# Side-chain changes in a minibinder against a transcriptional repressor

The starting design is a 63-residue helical minibinder modelled against a transcriptional repressor from Candidatus Stercoripulliclostridium, possibly a single domain of it. Every statement about binding, like every structure, comes from prediction and not from measurement.

Target sequence: MRNTVQRDLIYKVVCDSSDHPAAETVYARARAVMPNISLGTVYRNLKLLVSLGKVREIPLASGGSRFDKTVMAHAHFRCRVCGEVTDAEVNSIDALAEELRSGSGFEAESTEVMFTGICLKCRAKEKKAV

Starting design: SEAAEFRRLMIQVMYGDLAREARENGEEFDTSDFTAAEIEDAERYPGNYPEIKRLFEEMLARQ

A model of the two together, with the target as the first chain:
């Protein structure tokens, strides 16, 4: 019973978040509703939600993960300067999976595309620094 | 760096919470999400120590 209430809160926090939050961000937001929830409980429930297919985990090369309410395959862009992760509109994601199937016969169950670069906000700040 | 320090504290607290919760549930603690270095660090500096928890919370509030 208690685990179900905590999991529902954590799921709602992810669903209400548009910024692909890290576990500690989910924790900070969940504490506004449930002050005694632990970081460990948040982490465990995030992993469970991922395993149930309700939330998508976006692993970062720098360590840790971001969590995404949108479970359909799509692309992301990570800024290597500020660390922000945003949705990237790329029309060819399904085409990549089809190319894999037609070329090798593999049927992908999921596709993850992460672009890394410098976001528009960080590029604007660099041009200002003259 | 401050980001690296924050991540270290976060792992110490998370590890401690998970270990406590496994013990309270009578379950073996599954450490497969942690590296050997992270396990050694979190066992040497338990995240339930008040100073570690306090510092994590202070740095979290600054994020």
């Amino acid at each position: 019973m208690r685990n179900t209430v905590q999991r529902d809160l954590i799921y709602k926090v992810v669903c209400d978040s548009s910024d692909h939050p890290a576990a500690e961000t989910v924790y900070a937001r969940a504490r506004a509703v449930m002050p005694n929830i632990s970081l460990g409980t948040v982490y465990r429930n995030l992993k469970l939600l991922v395993s149930l297919g309700k939330v998508r985990e976006i692993p970062l090369a720098s360590g840790g993960s971001r969590f995404d309410k949108t479970v359909m395959a799509h692309a992301h862009f990570r800024c290597r300067v500020c660390g922000e992760v945003t949705d990237a509109e790329v029309n060819s994601i399904d085409a990549l999976a089809e190319e894999l199937r037609s070329g090798s016969g593999f049927e992908a169950e999921s596709t993850e595309v992460m672009f890394t670069g410098i976001c528009l906000k960080c590029r604007a700040k660099e041009k200002k620094a003259v | 760096s401050e980001a690296a320090e924050f991540r270290r504290l976060m792992i110490q607290v998370m590890y401690g919470d998970l270990a406590r919760e496994a013990r309270e549930n009578g379950e073996e603690f599954d450490t497969s999400d942690f590296t050997a270095a992270e396990i050694e660090d979190a066992e040497r500096y338990p995240g339930n120590y008040p100073e570690i928890k306090r510092l994590f919370e202070e740095m979290l509030a600054r994020q």

The binder's first helix runs from target Glu24 and Gly63 to target Ser38 and the helix that follows it, from Leu39 to Arg44. A binder loop reaches target Tyr43, and the binder's third helix lies against target Glu24, Tyr27, Ala28, Arg31 and Leu39.

## L18Q

Binder Leu18, in the first helix, rests against target Gly40 and Tyr43. The predicted interface for L18Q is far worse than that of the starting design, which remains the running best. The mutant has no reliable pose, perhaps because a polar amide suits this glycine and aromatic surface poorly.

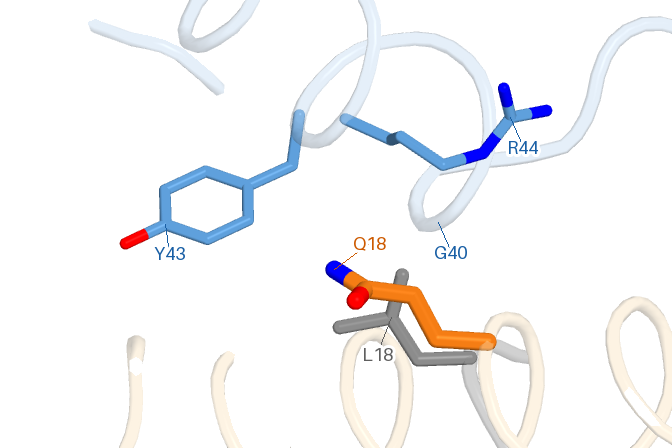
L18Q is shown with target Gly40, Tyr43 and Arg44, with the old side chain gray, the new one orange and target residues blue. Dashes in these pictures mark polar contacts in a single prediction; the description keeps to bonds found in a majority of the models.

## R7V, M14L and D17Q

In the first helix, Arg7 touches target Gly63, Met14 covers target Leu39 and Tyr43, and Asp17 hydrogen-bonds to the backbone of target Leu39 and Gly40. Predicted engagement is greatly reduced relative to the running best. No dependable pose emerges. Losing the aspartate's backbone bonds may matter, but the changes are not separated.

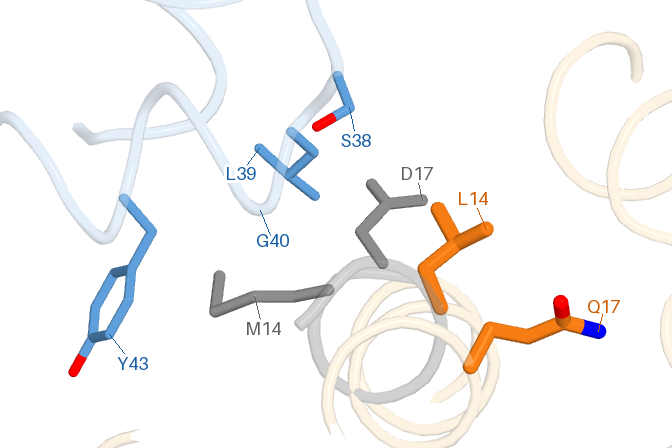
M14L and D17Q are laid onto the earlier pose beside target Ser38, Leu39, Gly40 and Tyr43.

## F6V

Phe6, early in the first helix, lies against target Glu24. With F6V, predicted binding suffers. The mutant cannot be placed confidently; valine may be too short to supply the packing that the ring provides.

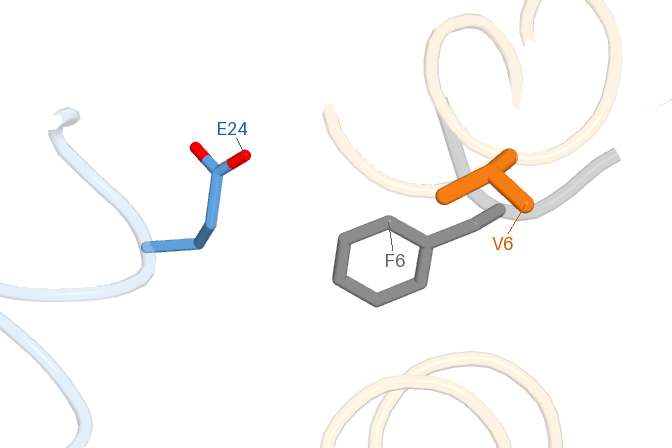
F6V is shown with target Glu24.

## L18P, K53E and E57N

Binder Leu18 contacts target Gly40 and Tyr43. In the third helix, Lys53 grazes target Tyr27, while Glu57 hydrogen-bonds to it and pairs with target Arg31. The computed interface is far worse than that of the running best, with no settled pose. Proline plausibly disrupts the first helix, although the other changes may contribute.

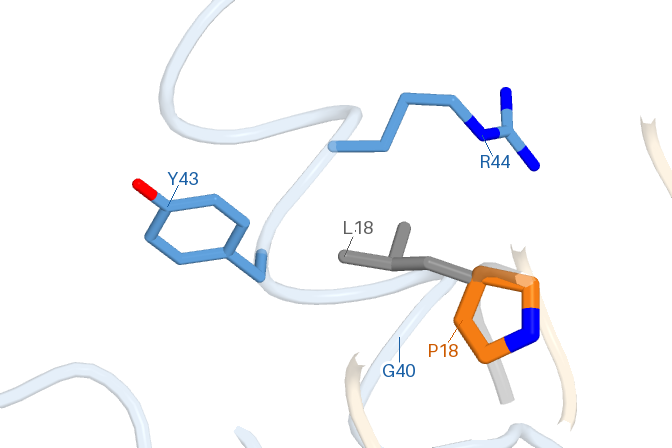
L18P is laid onto the earlier pose beside target Gly40, Tyr43 and Arg44.

## E28P

Glu28 sits in a binder loop and makes no lasting target contact. Modelled engagement improves with E28P, and this mutant becomes the running best. Pro28 makes no steady contact either, so contacts do not explain the gain. Proline restricts backbone motion and may steady the loop.

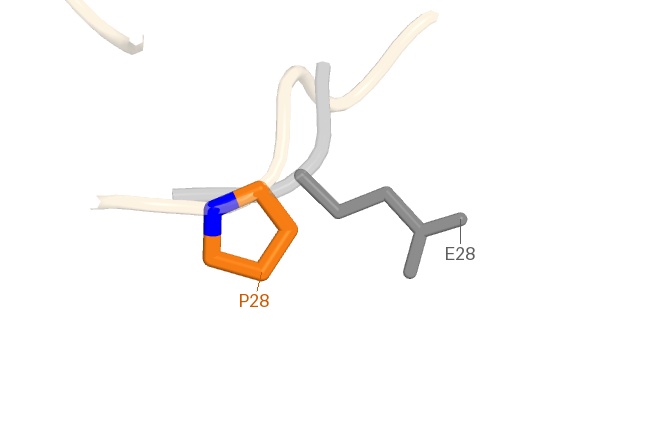
E28P is shown, with no target residue near enough to draw.

## F6P, R7T and D17T

Binder Phe6 and Arg7 touch target Glu24 and Gly63 respectively, and binder Asp17 bonds to the backbone of target Leu39 and Gly40. Expected binding suffers greatly, and the placement is uncertain. Proline and two β-branched threonines may weaken the helix, and Thr17 probably cannot reproduce the aspartate's bonds.

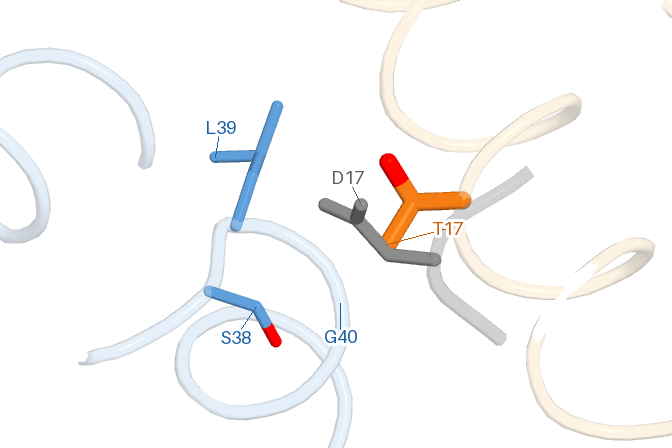
D17T is shown with target Ser38, Leu39 and Gly40.

## E21R and L60V

Glu21, in the first helix, hydrogen-bonds to target Ser38 and Thr41 and forms a salt bridge with target Arg44. Leu60, in the third, meets target Glu24 and Tyr27. The predicted interface is far worse than that of the running best, and no pose is trustworthy. Repulsion between binder Arg21 and target Arg44 is plausible, though the shorter Val60 may also cost packing.

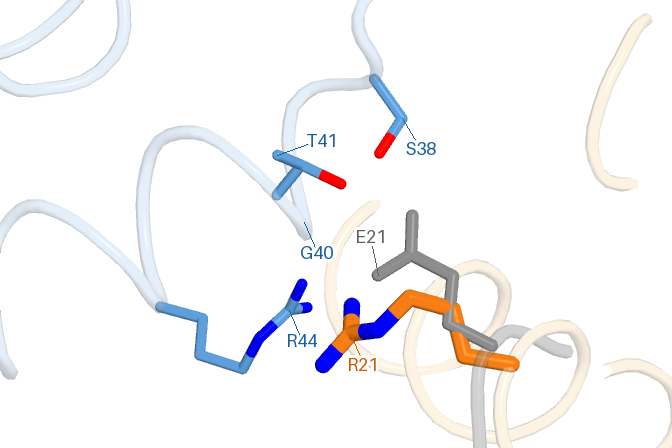
E21R is laid onto the earlier pose beside target Ser38, Gly40, Thr41 and Arg44.

## F29L and E57D

Binder loop residue Phe29 has no persistent target contact, while binder Glu57 engages target Tyr27 and Arg31. Computed engagement improves relative to the running best, and both changes are carried forward.

Asp57 keeps the hydrogen bond and salt bridge but no longer packs against target Tyr27. Binder Asp33 gains a salt bridge with target Lys47, and binder Lys53 bonds to target Tyr27 while nearing the like-charged target Arg31. The added polar contacts may help, but neither change can be credited alone.

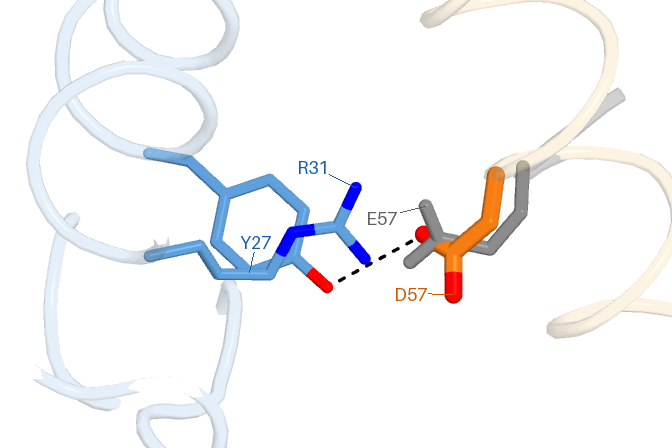
E57D is shown with target Tyr27 and Arg31.

## M10S, I11T and N48G

In the first helix, Met10 leans on target Glu24; neighbouring Ile11 and binder loop residue Asn48 have no steady target partner. Predicted binding improves, and all three changes enter the running best.

Ser10 stays against target Glu24 and adds a hydrogen bond to it. Binder Arg7 gains a bond to the backbone of target Ser62, and binder Leu18 and Phe56 reach target Arg44 and Glu24 respectively. Binder Asp33 loses its salt bridge, and Asp57 both its polar contacts. A small hydroxyl side chain may let the helix settle closer, although its effect is not isolated.

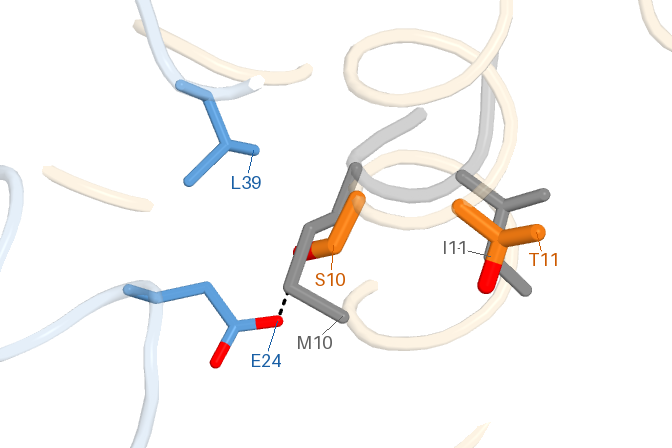
M10S and I11T are shown with target Glu24 and Leu39.

## S10E

Binder Ser10 hydrogen-bonds to target Glu24. The modelled interface for S10E is worse than that of the running best. Glu10 puts a second carboxylate beside that glutamate, which probably repels it. Binder Arg7 now pairs with target Glu24 and leaves target Ser62 and Gly63.

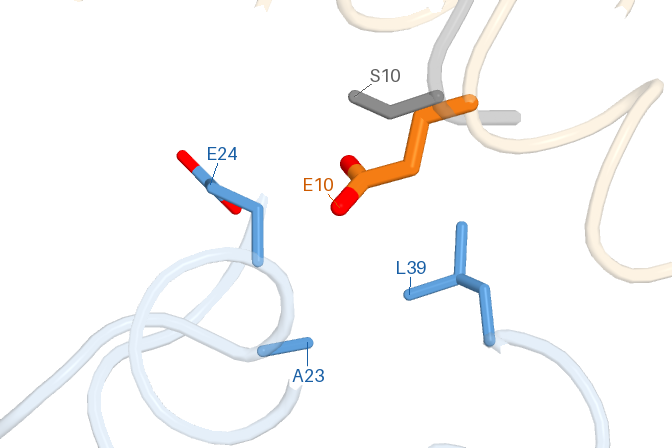
S10E is shown with target Ala23, Glu24 and Leu39.

## G16L and K53M

Gly16, in the first helix, has no regular target contact, and binder Lys53 only brushes target Tyr27. Predicted engagement is comparable to that of the running best, which is retained. Met53 is similarly peripheral, Leu16 finds no partner, and binder Asp57 regains its salt bridge with target Arg31 without evident benefit.

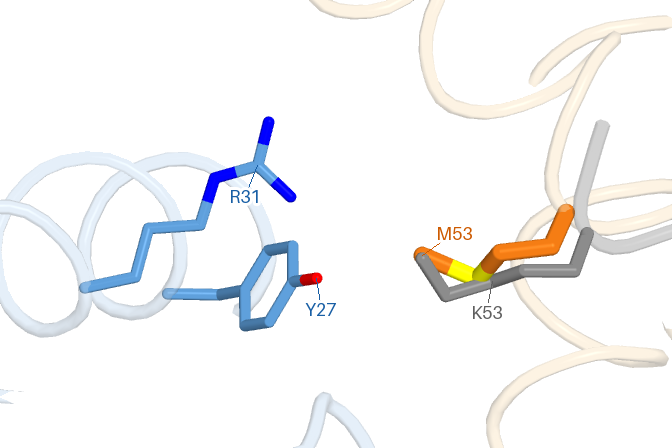
K53M is shown with target Tyr27 and Arg31.

## G16L

Binder Gly16, which lacks a target partner, is here changed alone. Expected binding is essentially unaffected, and the change is not kept. Leu16 also makes no lasting contact, suggesting that this position lies outside the interface.

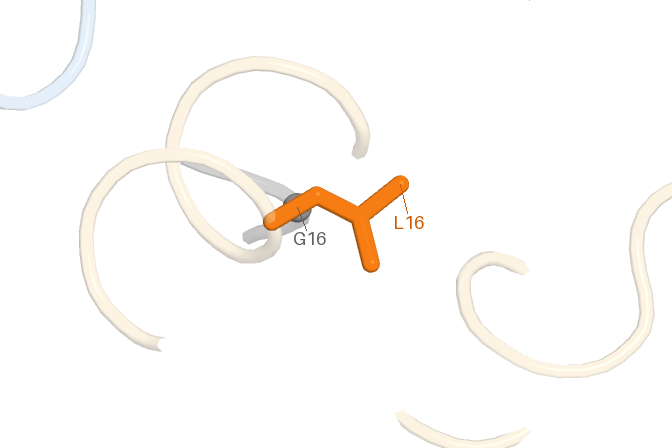
G16L is shown, with no target residue near enough to draw.

## D33N and F56H

Binder loop residue Asp33 hydrogen-bonds to target Tyr43, and Phe56, in the third helix, spans target Glu24, Tyr27 and Leu39. The computed interface is worse than that of the running best.

Asn33 contacts target Tyr43, now with a backbone hydrogen bond, and target Lys47, while binder Phe34 also meets the tyrosine. His56 merely grazes target Leu39, and binder Leu60 leaves target Tyr27. Lost third-helix packing seems the likelier cause.

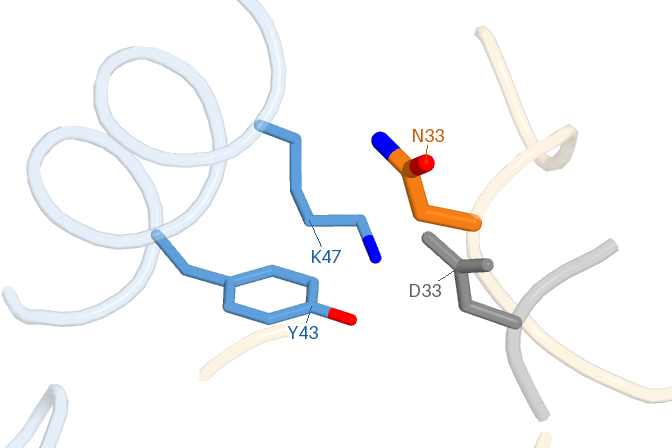
D33N is shown with target Tyr43 and Lys47.

## K53R

Binder Lys53 makes only glancing contact with target Tyr27. K53R reduces modelled engagement relative to the running best. Arg53 hydrogen-bonds to that tyrosine but lies close to target Arg31. Repulsion may outweigh the new bond, although lysine makes a similar approach in the F29L and E57D mutant, so the explanation is incomplete.

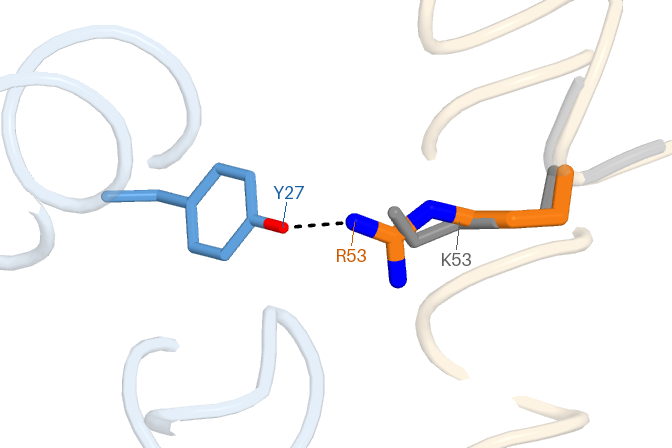
K53R is shown with target Tyr27.

## F6M and F56K

Both binder phenylalanines touch target Glu24, and Phe56 also covers target Tyr27 and Leu39. Predicted binding suffers greatly, and the pose shifts.

Met6 moves to target Gly63, while Lys56 pairs with target Glu24 and bonds to target Tyr43. Binder Met14 and Glu27 gain contacts, but binder Arg7 and Ser10 lose their hydrogen bonds. The new polar links apparently cannot replace aromatic packing.

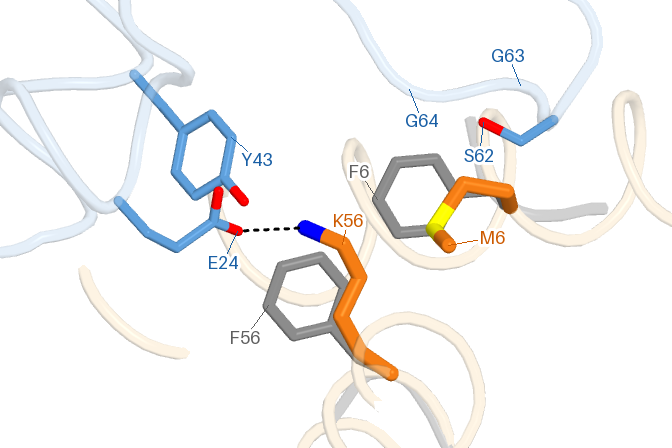
F56K and F6M are shown with the old binder laid onto the new pose, beside target Glu24, Tyr43, Ser62, Gly63 and Gly64.

## D33E and F56I

Binder Asp33 bonds to target Tyr43, and binder Phe56 sits among target Glu24, Tyr27 and Leu39. The predicted interface is far worse than that of the running best, with no reliable placement. Hydrophobicity without a broad ring may be insufficient at position 56, though the longer Glu33 could share the blame.

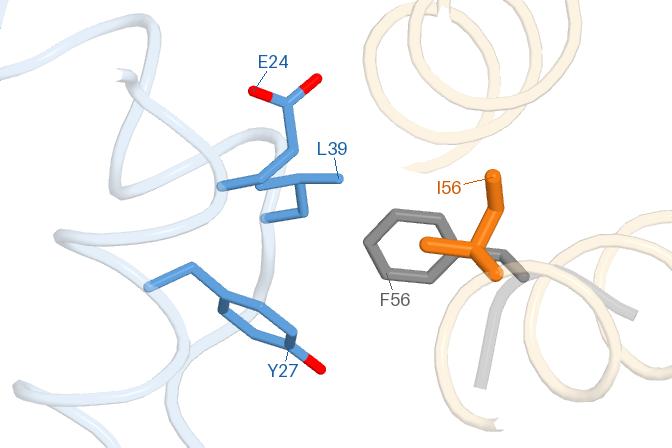
F56I is shown with target Glu24, Tyr27 and Leu39.

## D17E, L18D and D33Q

On the binder, Asp17 bonds to the backbone of target Leu39 and Gly40, Leu18 touches target Gly40 and Arg44, and Asp33 bonds to target Tyr43. Computed engagement falls far below that of the running best.

Glu17 bonds to target Tyr27 but keeps only the Leu39 backbone bond. Asp18 and Gln33 both make polar contacts with target Arg44, and binder Glu21 loses target Thr41. These exchanges probably spoil the close fit around target Gly40.

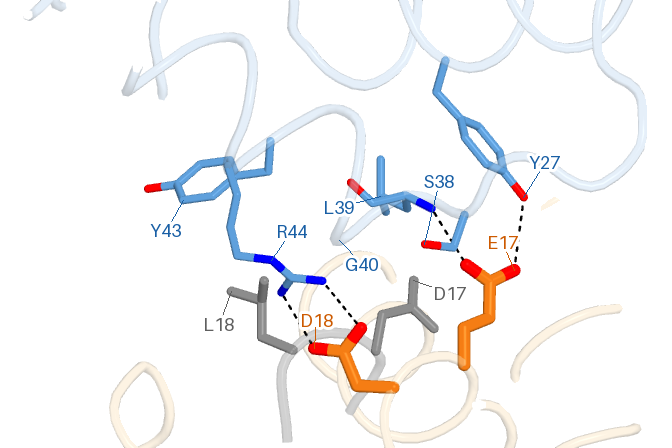
D17E and L18D are shown with target Tyr27, Ser38, Leu39, Gly40, Tyr43 and Arg44.

## M14R and L29M

Binder Met14 lies across target Leu39 and Tyr43, while binder loop residue Leu29 has no steady contact. Expected binding suffers greatly. Arg14 touches the same pair and Met29 stays clear, but binder Leu18 loses its packing and Asp33 its hydrogen bond, despite gains at binder Asp57 and Leu60. A bulky charge on this nonpolar patch may displace its neighbours.

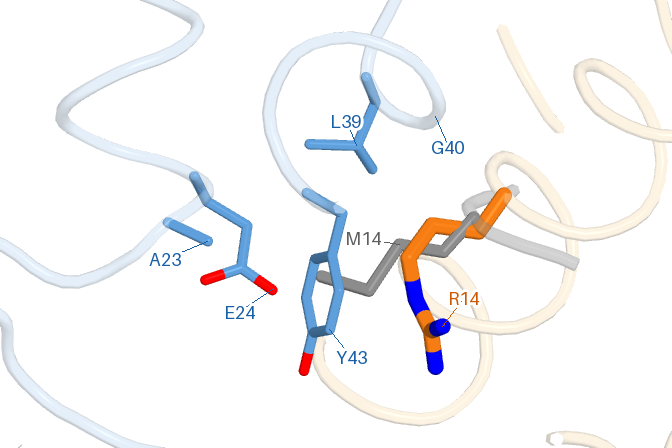
M14R is shown with target Ala23, Glu24, Leu39, Gly40 and Tyr43.

## R7F, L18Y and R20Q

In the first helix, Arg7 engages target Ser62 and Gly63, Leu18 meets target Gly40 and Arg44, and Arg20 skims target Ser38. The modelled interface is worse than that of the running best.

Phe7 rests on target Gly63 and Gly64 without the backbone bond, Tyr18 adds contact with target Tyr43, and Gln20 has no steady partner. Binder Asp33 loses its bond to that tyrosine. The lost hydrogen bonds may outweigh the added packing.

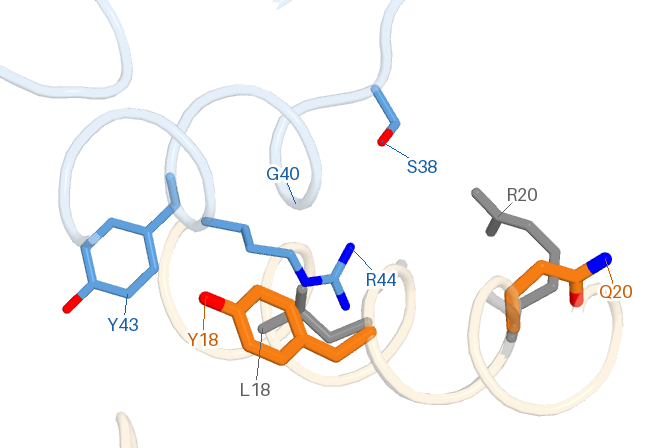
L18Y and R20Q are shown with target Ser38, Gly40, Tyr43 and Arg44.

## The resulting design

The overall best carries M10S, I11T, E28P, F29L, N48G and E57D. Its interface is confidently modelled, and its predicted binding is far better than that of the starting design.

Final sequence: SEAAEFRRLSTQVMYGDLAREARENGEPLDTSDFTAAEIEDAERYPGGYPEIKRLFDEMLARQ

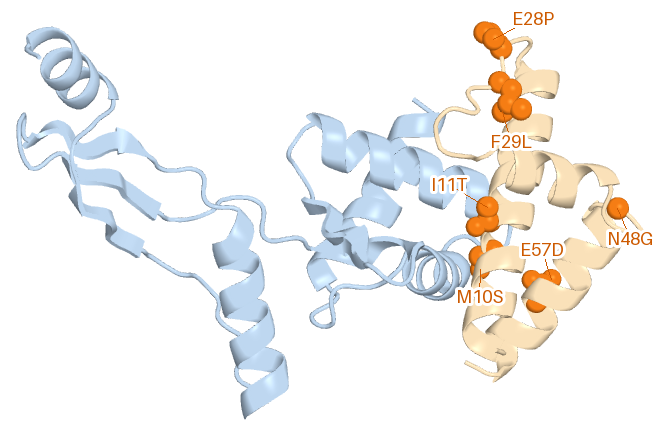
The whole final complex is shown with the target pale blue, the binder pale orange and side chains that differ from the start as orange spheres.

## What the predictions favor

Around target Ser38 to Arg44, the predictions favor acidic side chains beside nonpolar ones. Binder Asp17 accepts backbone hydrogen bonds at the start of the target helix, and binder Glu21 engages target Ser38, Thr41 and Arg44. Binder Val13, Met14 and Leu18 supply the packing, while Asp33 bonds to target Tyr43.

Around target Glu24 and Tyr27, they favor phenylalanine at binder positions 6 and 56, leucine at 60 and a small hydrogen-bond donor at 10, with binder Arg7 reaching the backbone of target Ser62. Away from the interface, proline is favored at loop position 28. Single changes support the preferences at positions 6, 10, 18 and 28; the rest are inferred from contacts or combined changes.

The predictions disfavor glutamine at binder position 18, valine at 6, glutamate at 10 and arginine at 53. Less directly, they argue against proline in the first helix, arginine at 14 or 21, and replacing Asp17 or Phe56, even in mutants that gain a salt bridge.